# Side-chain swaps in a minibinder against an Aspergillus Fe2OG dioxygenase

## The starting interface

The target was an Fe2OG dioxygenase domain-containing protein from Aspergillus, possibly a single domain of it.

Target sequence: MRADLESARIKSLPNDGFYIADFISEDEEEFLLRKITTAPLPRWTHLAHRRLQSWPSALTKSNALISFPLPSWLVSPIITPRFDSLGLFADAPHRAPNHVLVNEYRPGQGIMPHEDGAAYYPLVATVSLGAPIVLDLYEKSEDGDGNGHGRRPVYRILQERRSLLVTTKSIYTDFLHGIAETSRDEGLGAESICNWDLLREPERYECGCLERETRISLTYRDVLKVASLGNTMRFLGSR

Starting binder, 75 residues: SKFKEELIEMMNIYIRPIEFGIIEGELTLEELRKMLKLVKELKKGVEKDPDFAPVVKKLEKVIEKLKKAIKEKEQ

All structures were modelled, and every effect on binding was calculated rather than measured.

The binder met the target through two helices and their connecting loop. On its first helix, M10, I13 and Y14 gathered around target I66, while F20 and I22 lay against target P42. Binder L27, in the loop, and M35, on the second helix, touched target F68, and binder L38 and L42 rested on target L229. Each candidate was built on the best design so far, called the template, and compared with it.

## The first helix and connecting loop

The P17N/I22F variant was predicted to bind better and became the template. Binder P17 had only grazed target R43, whereas N17 lay against target F68, as did its neighbour I18. F22 gave up the contacts I22 had made with target P40, P42 and R43, but binder F20 now reached R43 and binder E24 reached P40. Removing a helical proline may have let this segment settle differently, although neither swap was tested alone.

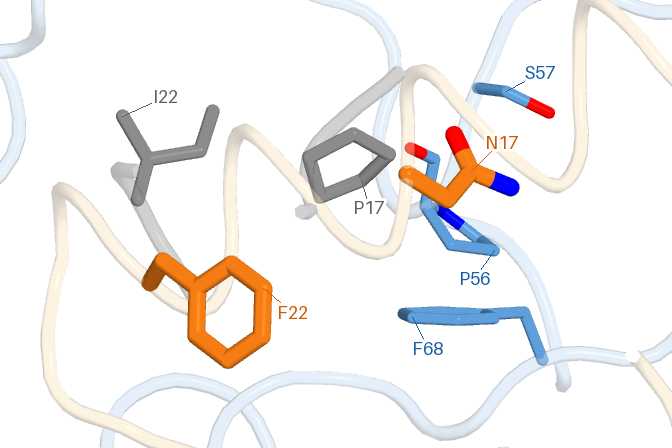
I22F and P17N near target P56, S57 and F68, with the old binder laid onto the new pose, old side chains gray, new ones orange and target residues blue. Each close-up shows one of several predicted models, with close polar atoms joined by dashes; the discussion ignores those that don't recur across predictions.

Introduced into this template, I18T/E26K was a large setback for predicted binding. The smaller, polar T18 scarcely reached target F68. Binder E26 had formed a salt bridge with target K35, a hydrogen bond to S72 and contacts with P71 and W73, none of which K26 retained. Both lost nonpolar cover and a positive charge near K35 could have contributed.

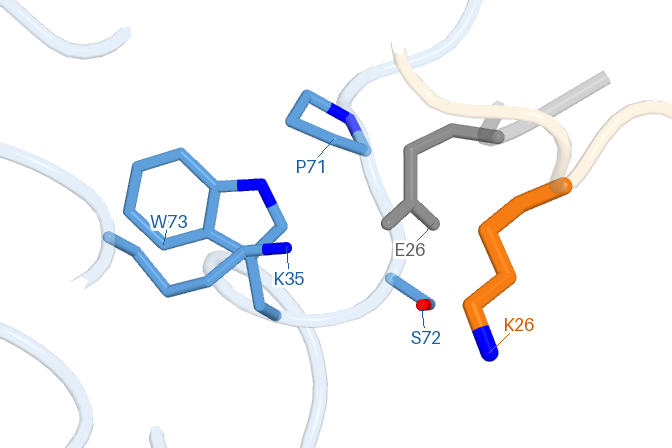
E26K beside target K35, P71, S72 and W73.

## Around target M233 and R43

For L42N, the computed verdict was neutral, and the template stayed. On the binder's second helix, asparagine touched target L229 and M233 just as leucine had, suggesting that this position did not strictly need a hydrophobic side chain.

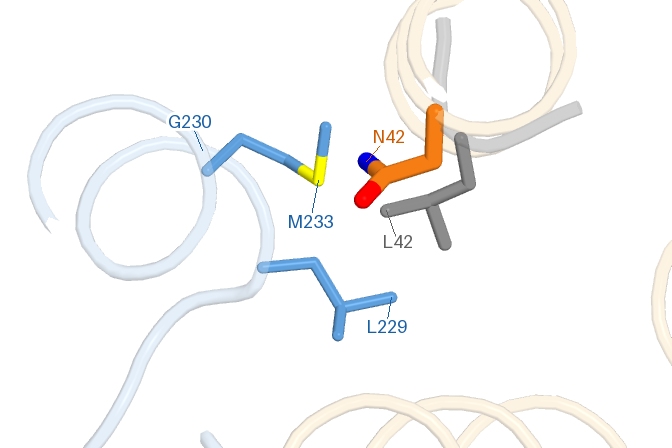
L42N beside target L229, G230 and M233.

The E24M variant was expected to bind worse and was set aside. At the end of the binder's first helix, methionine preserved the contacts with target P40 and W55 but could not replace the salt bridge to R43. The charge therefore seemed to supply something that nonpolar contact did not.

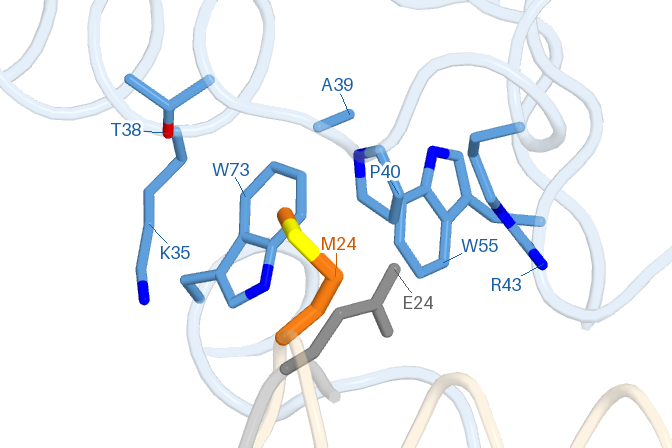
E24M among target P40, R43 and W55.

Introducing E41Y was a neutral change for predicted binding, and it was not kept. Binder E41, on the second helix, had only brushed target M233, while tyrosine lay against both G230 and M233. Meanwhile, binder E26 lost its hold on target P71, S72 and W73, which may have offset the added contact.

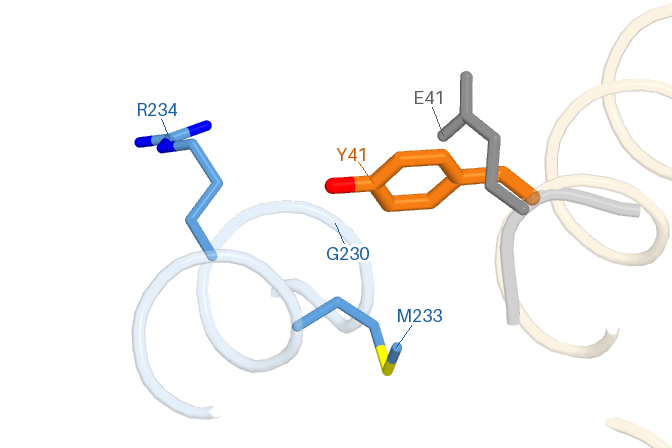
E41Y near target G230, M233 and R234.

The computed verdict on E24K was a loss. Lysine abandoned both the salt bridge to target R43 and the contacts with P40 and W55, merely skimming target K35. Together with E24M, this suggested that binder position 24 was best served by an acid facing R43.

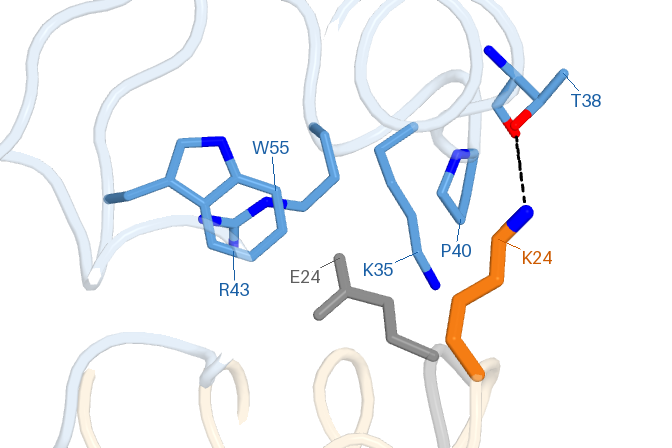
E24K near target K35, P40, R43 and W55.

The F20L variant was predicted to bind better and became the template. Phenylalanine had touched target P42 and R43, whereas leucine kept only P42. Binder I13 regained target T60, but binder E26 lost S72 and W73. The smaller side chain may have seated the first helix more comfortably, though the contacts did not clearly explain the gain.

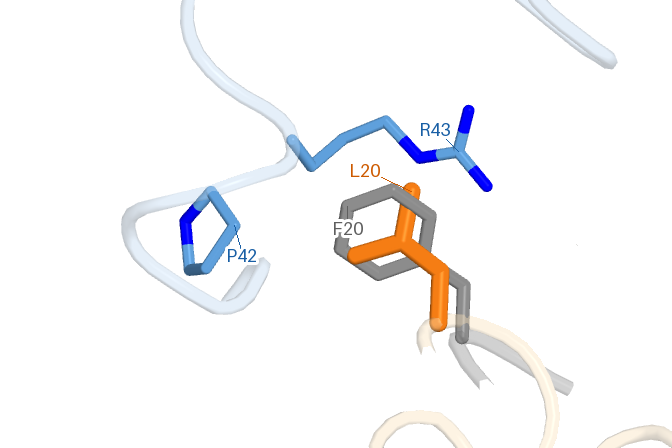
F20L beside target P42 and R43.

## Across both helices

Introduced together, M11L/L20E/L42D were a major setback for modelled binding. Binder L11 lost methionine's faint contact with target L229 and M233. E20 exchanged contact with target P42 for a salt bridge to R43, and D42 left target L229 and M233 to hydrogen-bond with T232 and the G230 backbone. Binder R16 also lost its hydrogen bond to the target P42 backbone. Acids are costly to strip of water, and their new polar bonds may not have repaid that cost and the lost nonpolar contacts.

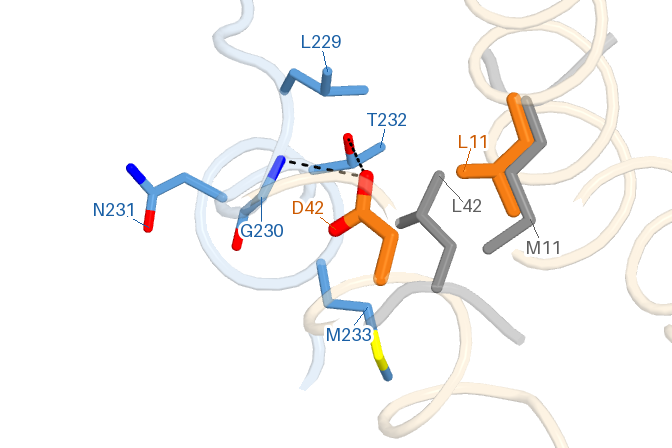
L42D and M11L near target L229, G230, T232 and M233.

For E24D/E26F/L38F, the prediction was a loss. The shorter D24 kept the salt bridge to target R43 and contact with W55 but no longer reached P40. F26 still touched target P71 but forfeited the salt bridge to K35, while F38 added target G230 to its L229 contact. Weaker anchoring around the binder's loop was a plausible cause, although no swap was isolated.

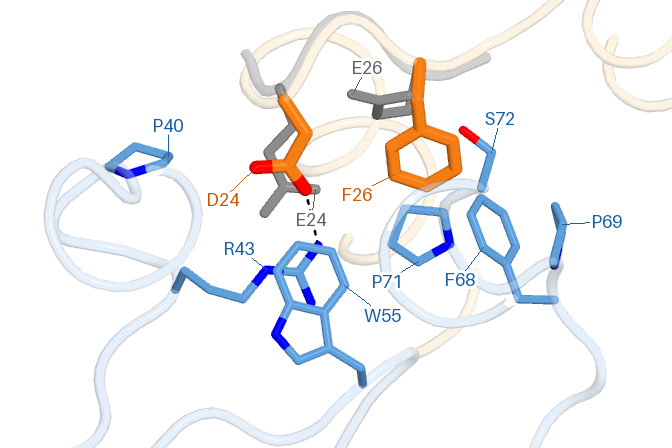
E26F and E24D near target P40, R43, W55 and P71.

The F3Y/M10V/I13Q variant was expected to bind worse. Along the binder's first helix, Y3 added target F235 to its L236 contact, V10 kept target I66 and L229, and Q13 kept I66 but lost T60. Binder E9 and R16 lost their hydrogen bonds to the backbones of target K61 and P42, respectively, suggesting a less well seated helix.

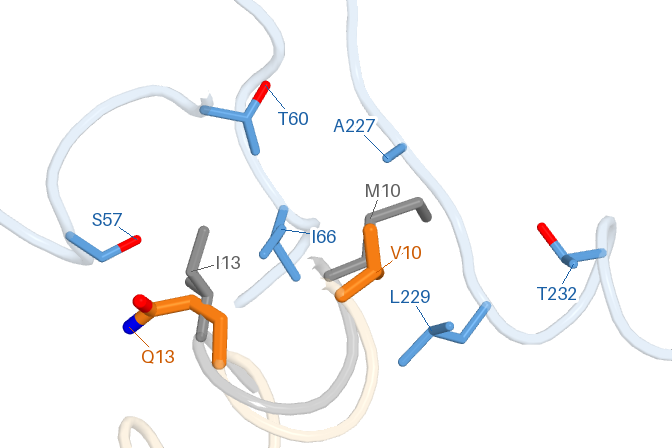
M10V and I13Q near target T60, I66 and L229.

## Around target F68 and L229

Adding G25D/E31H/L38D left predicted binding about the same, and the template stayed. Binder position 25, in the loop, made no lasting contact with either side chain, and H31 touched target P69 as glutamate had. D38 lost target L229 and only grazed G230, while binder E26 gained a hydrogen bond to target W73. The contact from L38 thus appeared dispensable, at least in this combination.

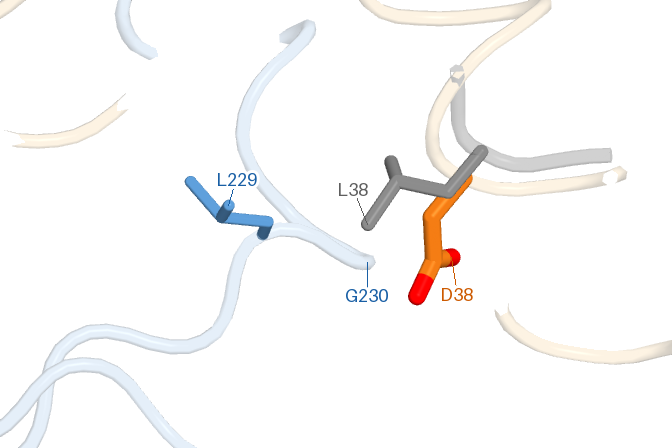
L38D beside target L229 and G230.

The computed verdict on L7R/R16A/L38V was a large loss. Binder R7 gave up leucine's contact with target M233, A16 lost the hydrogen bond to the target P42 backbone, and V38 hardly reached target L229. The binder shifted, separating its Y14 from target I66 and its I18 from target F68. Since L38D had been tolerated, the first-helix swaps were the likelier causes.

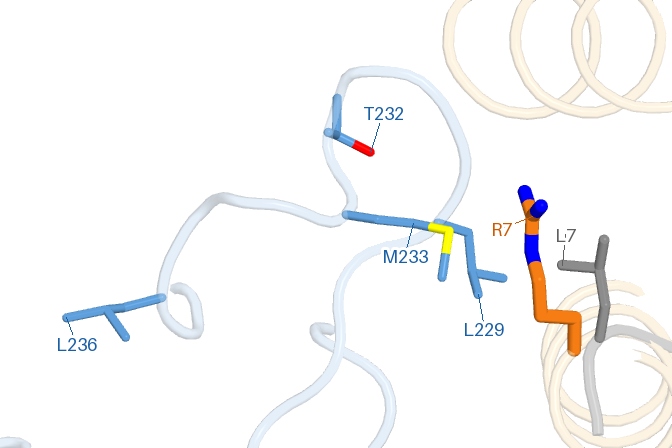
L7R near target L229, T232, M233 and L236.

The M35L/L38F variant was predicted to bind far worse. Binder M35 had spanned target F68 and P69, but the shorter, branched leucine only brushed F68, and binder I18 lost that ring too. F38 again touched target L229 and G230. Uncovering F68 was a plausible explanation, but L38F had also appeared in an earlier losing candidate and could not be cleared.

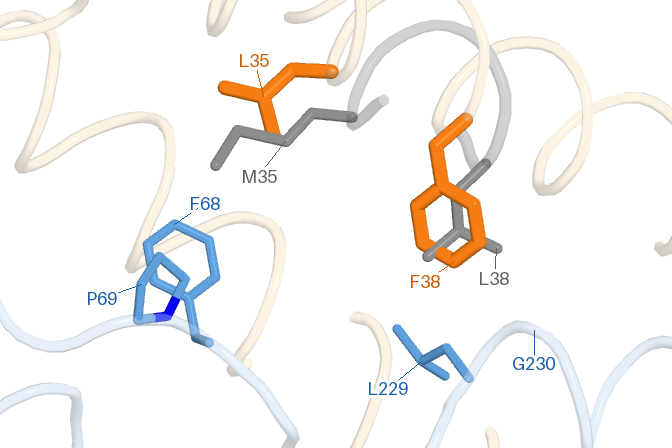
L38F and M35L near target F68, P69, L229 and G230.

Introduced together, F22I/E31Q/L42I improved predicted binding and gave a new template. Binder position 22 returned to isoleucine without regaining stable contact, Q31 retained target P69, and I42 kept target L229 but released M233. Elsewhere, binder M10 reached target A227 and binder E26 hydrogen-bonded to target W73. These small adjustments did not reveal which swap had helped.

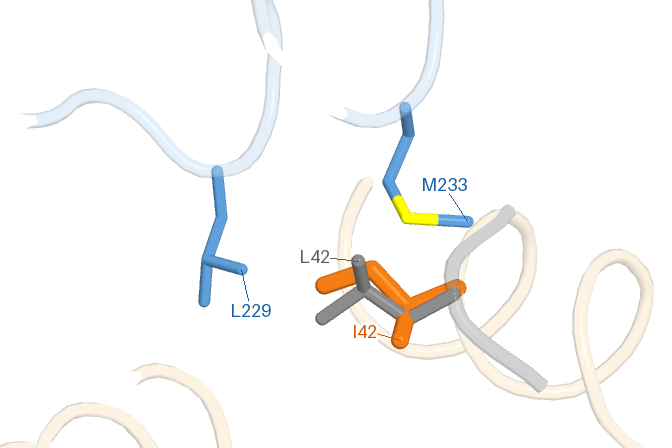
L42I beside target L229 and M233.

For M10E/V46T, the modelled verdict was neutral, and the template stayed. Binder E10 kept target I66 but lost A227 and L229, while T46, on the second helix, lost valine's marginal contact with target M233. The contacts did not explain why these losses cost so little.

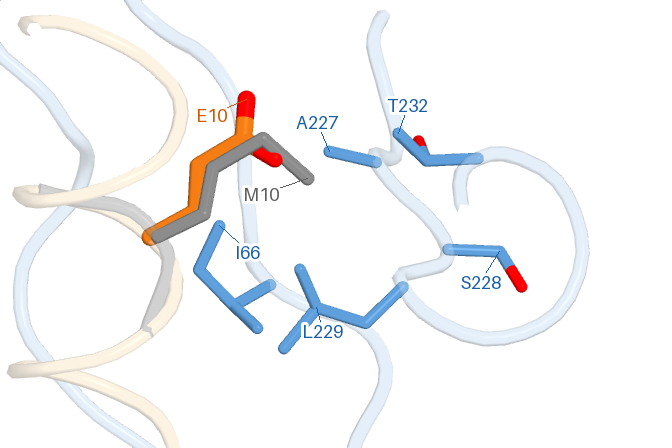
M10E near target I66, A227 and L229.

## The resulting interface

The best design carried P17N, F20L, E31Q and L42I, with position 22 restored to isoleucine. It was predicted to bind far better than the start, and its interface was modelled with confidence.

Final sequence: SKFKEELIEMMNIYIRNIELGIIEGELTLEQLRKMLKLVKEIKKGVEKDPDFAPVVKKLEKVIEKLKKAIKEKEQ

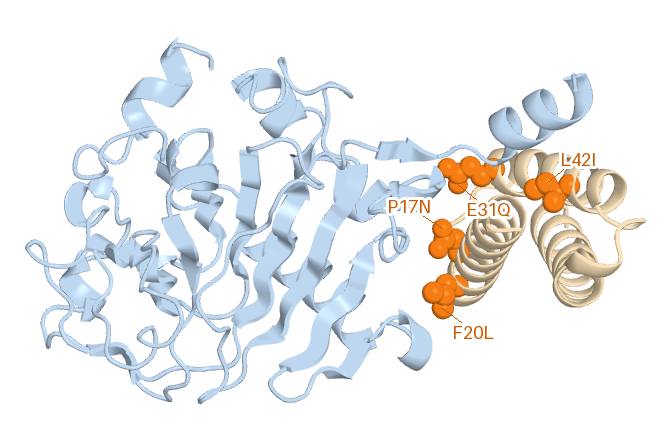
The final complex, with the target pale blue, the binder pale orange and side chains that differ from the start as orange spheres.

The predictions favored nonpolar cover of target I66 and F68, supplied by binder I13, Y14, I18, L27 and M35, with N17 alongside. They also favored glutamate at binder position 24, facing target R43, and leucine over phenylalanine at position 20, against target P42. Evidence from combined swaps supported keeping binder E26 opposite target K35 and binder R16 bonded to the target P42 backbone.

Binder positions 10, 38 and 42, around target L229, were more permissive, each accepting a polar side chain in some candidate without a predicted gain. The predictions argued against methionine or lysine at binder position 24 and, less directly, against removing the acid at 26, shortening I18 or M35, or placing charges at 7, 20 and 42.